The toxin HigB-2 presents a binder with a chemically mixed site, where exposed hydrophobic side chains on strands and helices lie among acidic and basic ones. A nanobody must cover the nonpolar surface without burying charges unpaired. All structures and binding effects described here come from computation, not experiment.

Target: MIVFRVFIELPSFLKSWTKIGLSEEDLWELEDFLAENPESGDTVAGTGGLRKIRWAAKGRGKRGGARVCYVDFVRREKLYSIAAYSKNEKSDISPEEKAQIKKLIDQLK

Starting nanobody: QVQLQESGGGLVQAGGSLRLSCAASGSISVFLVMGWYRQAPGKQRELVAHSRRSGRAGYADSVKGRFTISRDNAKNTVYLQMNSLKPEDTAVYYCNAIEPGGAFSVNEYWGQGTQVTVSS

A model of the two together, with the target as the first chain:
């Protein structure tokens, strides 16, 4: 079920998105996918609702792969794109980052 | 302290138009998103329209083609042009804005609301 929502990209997410080499059009593709599939990402333990998804932009080959961390607040009609990284950069968000993200998610609930 | 002030609400006949304004004051920053929500009597507050810092806008299906959101970043102001108004658009309209904090932090603000009443 698709629920109308605003997508909010944190500045750190946008910076990383660009650093990975992904465009604004690639971001729109991701957002369209998440609008139809908001629960496709796996929950990240200890964060209070963060999800992580492996995502590949159409037409980008191997360079189009990203790990995207987001949280979807259905009743507030907001989806926050919190972090992005490539597998070449790191395998997962750090425990320190998870703690910071949990504080944010608790604030937004 | 940021404060959001709505204006432009009122009474209008069906088919008419109104333009809402929401001005931000206080600690001035560039918002990640500004938008409009509305709440009709007996209903939950719902998202109507939003405008991102990039200028990208989005609309609820019920208002697409009739409402237009615009943003003046120099004035930290968002506008909602509402055309072809219908009685079901009657609601209190609330301005909402989100600004960045630290790396994983945001601040969210709400206005006090402005009444829009559309008579048949």
């Amino acid at each position: 079920m698709i629920v109308f929502r605003v997508f909010i990209e944190l500045p750190s997410f946008l910076k990383s998105w660009t650093k990975i080499g992904l465009s604004e059009e690639d971001l729109w593709e991701l957002e369209d996918f998440l609008a139809e599939n908001p629960e496709s990402g796996d929950t990240v333990a200890g964060t209070g609702g963060l999800r992580k998804i492996r995502w590949a932009a159409k037409g980008r080959g191997k360079r189009g792969g990203a790990r995207v961390c987001y949280v979807d607040f259905v009743r507030r009609e907001k989806l926050y794109s919190i972090a992005a990284y490539s597998k070449n950069e790191k395998s997962d968000i750090s425990p320190e980052e998870k703690a910071q993200i949990k504080k944010l998610i608790d604030q937004l609930k | 302290q940021v404060q959001l002030q709505e204006s432009g609400g009122g009474l209008v006949q069906a088919g008419g138009s109104l333009r809402l304004s929401c001005a931000a004051s206080g600690s001035i920053s560039v918002f990640l998103v500004m938008g409009w929500y509305r709440q009709a009597p007996g209903k939950q507050r719902e998202l109507v329209a939003h405008s991102r810092r990039s200028g990208r806008a989005g609309y609820a299906d019920s208002v697409k083609g009739r409402f237009t959101i615009s943003r003046d970043n120099a004035k930290n102001t968002v506008y909602l042009q509402m055309n072809s108004l219908k009685p079901e658009d009657t609601a209190v309209y609330y301005c909402n804005a989100i600004e960045p904090g630290g790396a994983f932090s945001v601040n969210e603000y709400w206005g006090q609301g402005t009444q829009v009443t559309v008579s048949s």

Numbering is sequential along each chain, not by an antibody scheme. Mutations are always in the binder, and each mutant is compared with the parent sequence, the best design so far.

## Mutant 1

Threonine goes in place of CDR3 Val106, which makes a backbone hydrogen bond to target Gln107. In silico, this should not alter affinity. Thr106 only grazes target Ile8, Leu10 and Tyr80, and new polar contacts from CDR2 may offset the lost bond. The parent is kept.

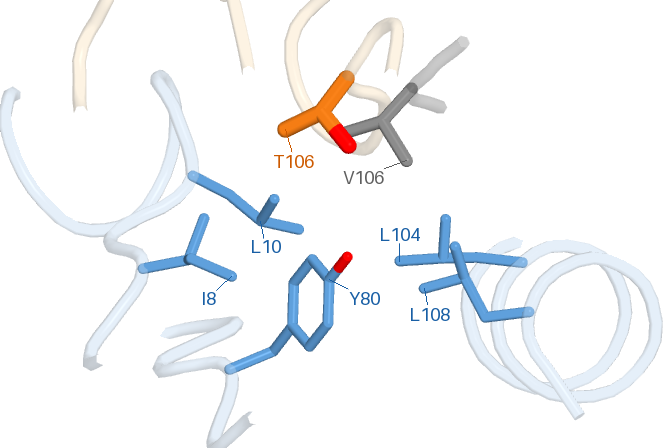
Threonine (orange) in place of Val106 (gray), with target Ile8, Leu10 and Tyr80 among the blue residues. Each close-up shows one of several predicted models, with close polar atoms joined by dashes; the discussion ignores those that don't recur across predictions.

## Mutant 2

Methionine goes in place of CDR2 Ser54, which skims target Glu24, and tyrosine in place of CDR3 Phe104, which lies against target Ile82, Glu97, Gln100 and Ile101. The pair is predicted to be affinity-neutral. Met54 meets target Leu14 and Glu24, while Tyr104 keeps the ring's contacts and hydrogen-bonds to Glu97. These additions do not displace the parent.

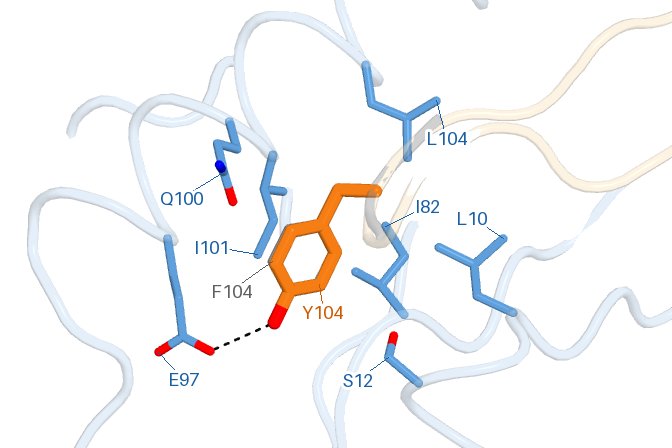
Tyrosine in place of Phe104, with target Ile82, Glu97, Gln100 and Ile101.

## Mutant 3

Tyrosine goes in place of CDR2 Arg52, which touches target Phe7 and pairs with Glu9 and Glu31. In CDR3, valine goes in place of Pro100, beside target Pro11, and glutamate in place of Ala103, which has a backbone hydrogen bond to target Ser12. Predicted binding is improved, and this becomes the parent.

Tyr52 trades the salt bridges for a hydrogen bond to the target Phe7 backbone, Val100 still meets Pro11, and Glu103 makes only slight contact. Binder Leu32 and Phe104 reach target Ile8 and Leu104, respectively, suggesting a better overall fit that no single mutation can claim.

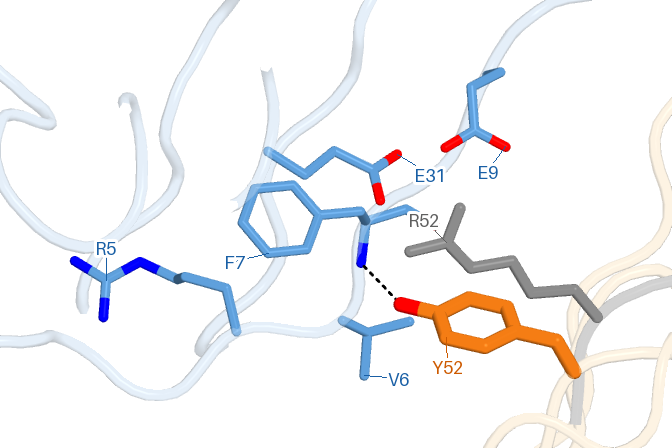
Tyrosine in place of Arg52, with target Phe7, Glu9 and Glu31.

## Mutant 4

Tyrosine goes in place of Val100, beside target Pro11, and aspartate in place of Val106, which now rests against target Tyr80, Leu104 and Leu108. In silico, affinity should fall sharply. Tyr100 adds target Leu10 and Asp106 bonds to Lys78 and Tyr80, but the binder shifts and its framework Tyr37 loses both hydrogen bonds. Charge on a hydrophobic patch is a plausible cause, though tyrosine's bulk may contribute.

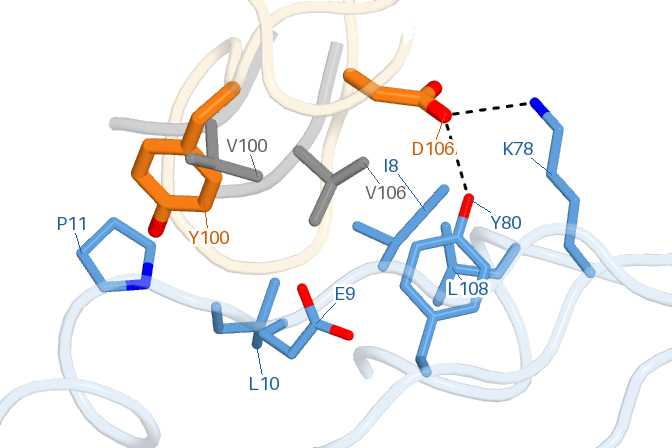
Aspartate in place of Val106 and tyrosine in place of Val100, with target Pro11, Lys78 and Tyr80.

## Mutant 5

Tyrosine goes in place of CDR1 Val33, which contacts target Val6. The modelled change is strongly affinity-reducing. The ring adds target Ile8 and Lys78, but binder Phe104 and Val106 lose target Leu104 and Tyr80, respectively. The larger side chain probably crowds CDR3 out of position.

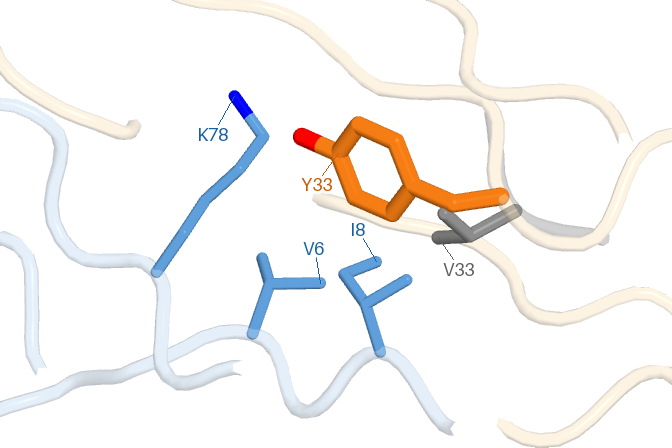
Tyrosine in place of Val33, with target Val6, Ile8 and Lys78.

## Mutant 6

Phenylalanine goes in place of Tyr52, hydrogen-bonded to target Phe7, and proline in place of Val100, beside target Pro11. Predicted binding is severely impaired. Both keep their nonpolar contacts, but the hydrogen bond disappears, as do contacts with target Ile8, Tyr80 and Leu104. A ring lacking its polar anchor, a stiffer CDR3, or both could be responsible.

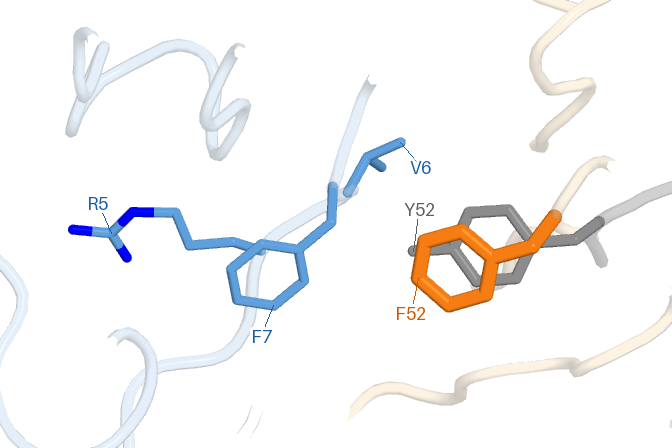
Phenylalanine in place of Tyr52, with target Val6 and Phe7.

## Mutant 7

Aspartate goes in place of CDR1 Ile28, which has no stable contact, serine in place of Tyr52, bonded to target Phe7, and isoleucine in place of Phe104, which touches target Leu10, Ile82, Gln100, Ile101 and Leu104. In silico, affinity should stay about the same, so the parent stands. Asp28 and Ser52 make no lasting contact, and Ile104 retains only Gln100 and Leu104. Binder Arg53 may compensate by engaging target Glu9 and Leu14.

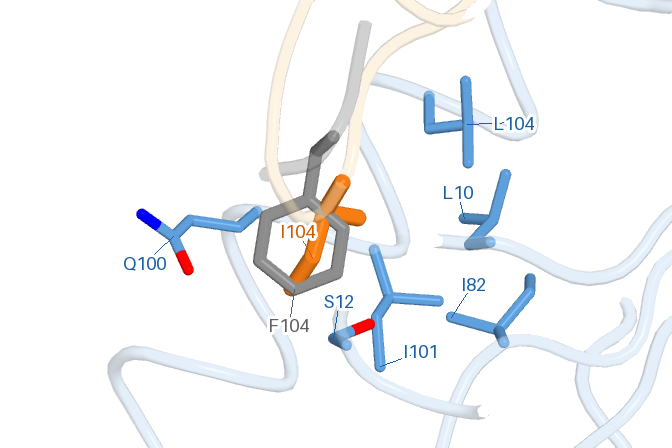
Isoleucine in place of Phe104, with target Leu10, Ile82, Gln100 and Leu104.

## Mutant 8

Phenylalanine goes in place of both Tyr52, bonded to target Phe7, and CDR3 Gly102, which brushes target Pro11. The computed effect is affinity-reducing. Phe102 meets Pro11, while Phe52 moves from Phe7 to target Val6 and binder Val33 loses that contact. Both Phe52 mutants fare poorly, suggesting a purely nonpolar ring fits badly here, although neither isolates it.

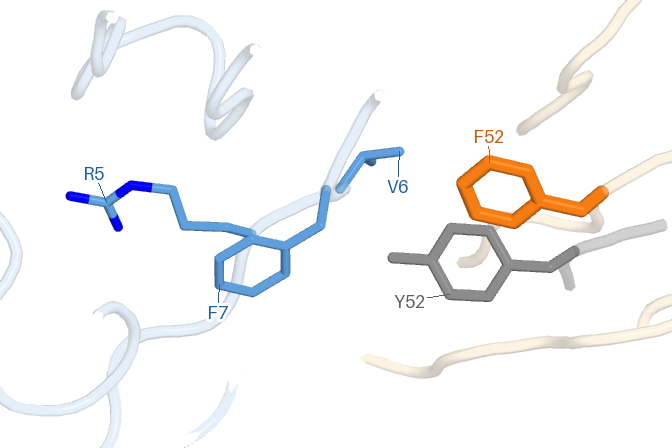
Phenylalanine in place of Tyr52, with target Arg5, Val6 and Phe7.

## Mutant 9

Aspartate goes in place of Gly58 and alanine in place of Tyr59, CDR2 residues that graze target Phe4. Modelled binding is essentially unchanged, and the parent stays. Asp58 leans against Phe4 and Ala59 remains marginal, suggesting a tolerant edge of the interface.

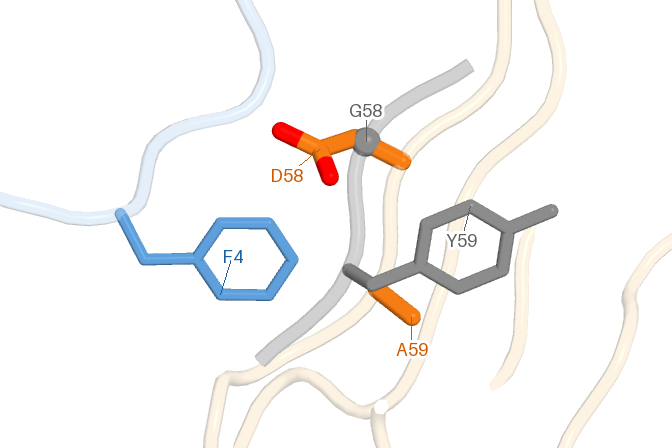
Aspartate in place of Gly58 and alanine in place of Tyr59, with target Phe4.

## Mutant 10

Methionine goes in place of CDR2 Arg56, which lies against target Trp28 and pairs with Glu31. Phenylalanine goes in place of Tyr59, near target Phe4, and isoleucine in place of Phe104, in the pocket around target Ile82. In silico, these should lower affinity. Phe59 and Ile104 preserve their predecessors' contacts, but Met56 holds none, making arginine's loss the likeliest cause.

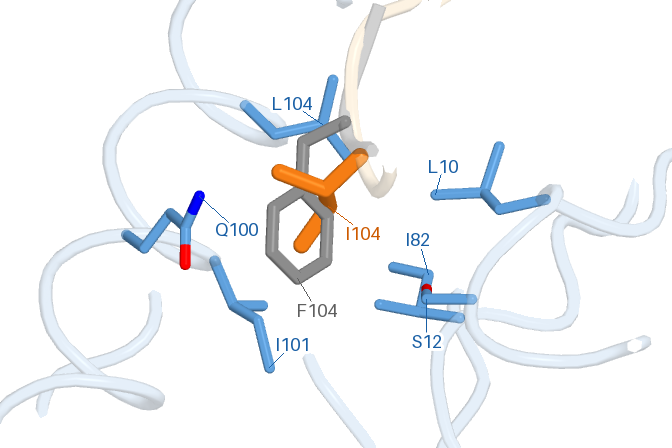
Isoleucine in place of Phe104, with target Leu10, Ile82, Ile101 and Leu104.

## Mutant 11

Tyrosine goes in place of CDR3 Gly101, which has no persistent contact. The change is predicted to be affinity-enhancing and is carried forward. Tyr101 itself only skims target Pro11, but binder Glu103 gains a backbone-to-backbone hydrogen bond with target Ser12, which Phe104 also reaches. Replacing flexible glycine may settle the loop in a favorable shape.

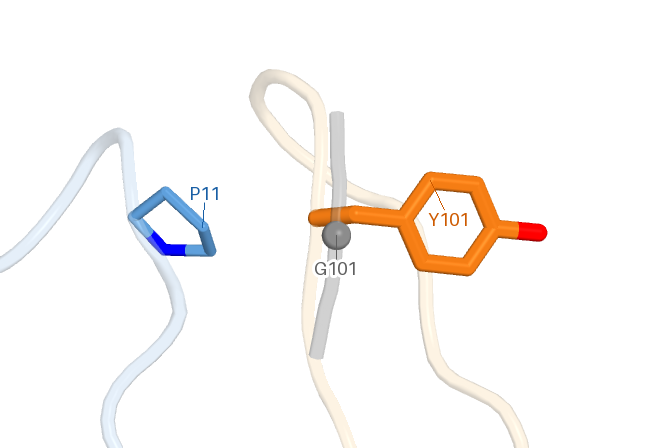
Tyrosine in place of Gly101, with target Pro11.

## Mutant 12

Valine goes in place of CDR1 Leu32, which contacts target Ile8, and asparagine in place of Tyr52, bonded to target Phe7. Computed binding is about unchanged, leaving the parent in place. Val32 scarcely reaches Ile8 and Asn52 disengages, while binder Val100 gains target Leu10. Neither original contact appears essential.

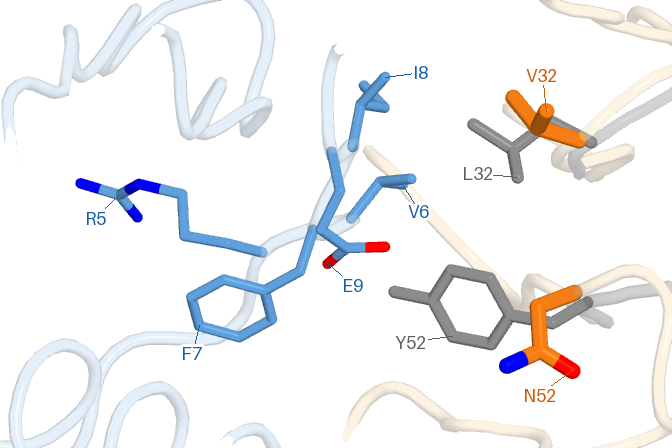
Asparagine in place of Tyr52 and valine in place of Leu32, with target Phe7 and Ile8.

## Mutant 13

Serine goes in place of Tyr52, bonded to target Phe7, and methionine in place of Phe104, which touches target Leu10, Ser12, Ile82, Gln100 and Ile101. In silico, the pair should raise affinity, and this becomes the parent.

Flexible Met104 keeps those pocket contacts. Ser52 makes no stable contact, but binder Arg53 now pairs with target Glu9 and Glu24 and lies against Leu14. Arg53 also engages in mutant 7, so serine may give it room, although the two mutations' contributions are not separated.

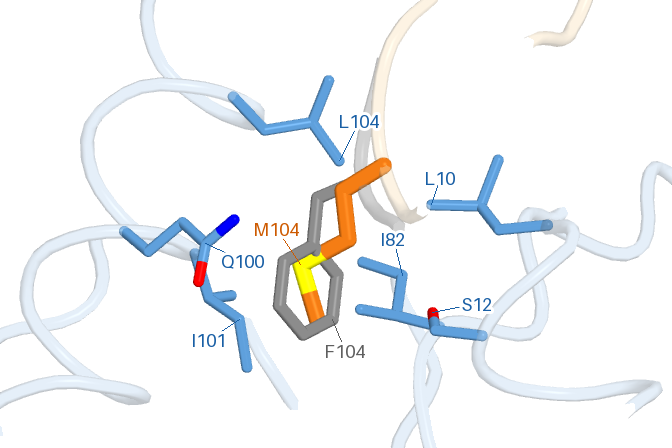
Methionine in place of Phe104, with target Leu10, Ser12, Ile82 and Ile101.

## Mutant 14

Valine goes in place of Arg56, now touching target Trp28 and pairing with Asp32. Glutamate goes in place of CDR3 Asn96, hydrogen-bonded to target Lys78, and phenylalanine in place of Met104, in the Ile82 pocket. The modelled combination is affinity-reducing. Val56 disengages and Phe104 misses target Leu10. Glu96 pairs with Lys78, but binder Tyr37 loses its bond to that lysine. The new salt bridge apparently cannot repay these losses.

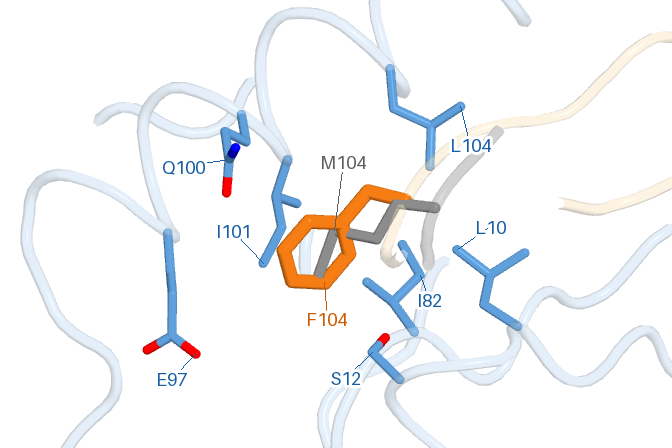
Phenylalanine in place of Met104, with target Leu10, Ser12 and Ile82.

## Mutant 15

Arginine goes in place of Ser54, now hydrogen-bonded to target Trp28, and serine in place of Asn96, bonded to target Lys78. Predicted binding is impaired. Both new residues make only glancing contacts, and binder Arg53 loses its salt bridges to target Glu9 and Glu24. The adjacent arginines may interfere with each other, while serine may be too short for Lys78.

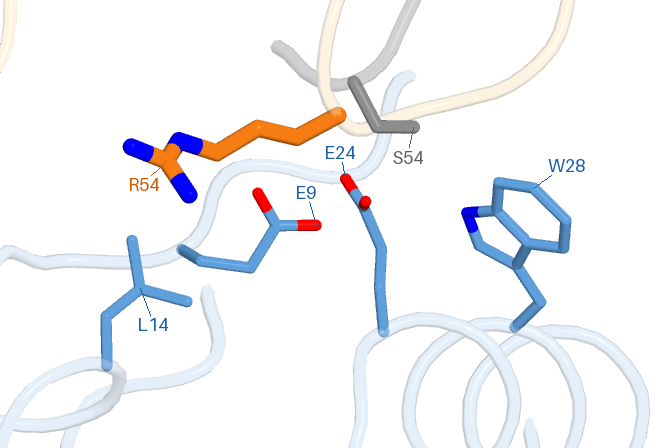
Arginine in place of Ser54, with target Glu9, Glu24 and Trp28.

## Mutant 16

Glutamate goes in place of CDR3 Ile98, which contacts target Ile8 and Lys78, tryptophan in place of Glu103, bonded to target Ser12, and glutamine in place of Met104, in the Ile82 pocket. In silico, affinity should drop steeply. The binder shifts: Glu98 bonds to target Lys78 and Tyr80, Trp103 meets Gln100 and Ile101, and Gln104 leaves the pocket for a backbone hydrogen bond to Gln107. Binder Tyr37 again loses its hydrogen bonds. Polar side chains at hydrophobic anchor points probably contribute.

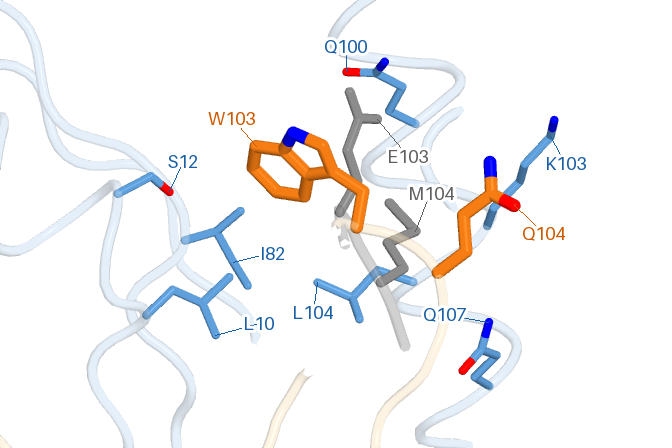
Glutamine in place of Met104 and tryptophan in place of Glu103, with target Ser12, Gln100 and Gln107 and the old binder overlaid on the new pose.

## What the target wants

The best design is mutant 13, which carries Ser52, Val100, Tyr101, Glu103 and Met104. It is predicted to bind far better than the starting nanobody, with a confidently modelled interface.

Final nanobody: QVQLQESGGGLVQAGGSLRLSCAASGSISVFLVMGWYRQAPGKQRELVAHSSRSGRAGYADSVKGRFTISRDNAKNTVYLQMNSLKPEDTAVYYCNAIEVYGEMSVNEYWGQGTQVTVSS

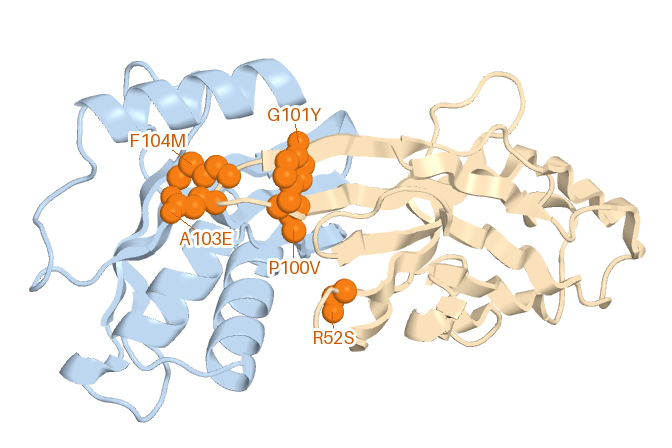
The final complex, with the target pale blue, the binder pale orange and side chains that differ from the start as orange spheres.

The predictions favor a hydrophobic CDR3 face: Ile98 against target Ile8, Val100 against Pro11, Met104 in the pocket of Leu10, Ile82 and Ile101, and Val106 against Tyr80 and Leu108. Tyrosine is preferred to glycine at binder position 101, apparently supporting the neighboring backbone bond to target Ser12.

In CDR2, they favor small serines at 52 and 54, with Arg53 and Arg56 reaching the target's acidic residues and lying against Leu14 and Trp28, respectively. Binder Leu47, His50 and Ala60 cover the region around target Phe4, while Tyr37, Asn96 and Glu108 hold target Lys78.

The clearest predicted liability is a bulky ring at binder position 33. Evidence from combined mutations also argues against phenylalanine at 52, a nonpolar residue at 56, replacing Asn96, and acids at 98 or 106, where a new salt bridge to target Lys78 comes with a displaced binder.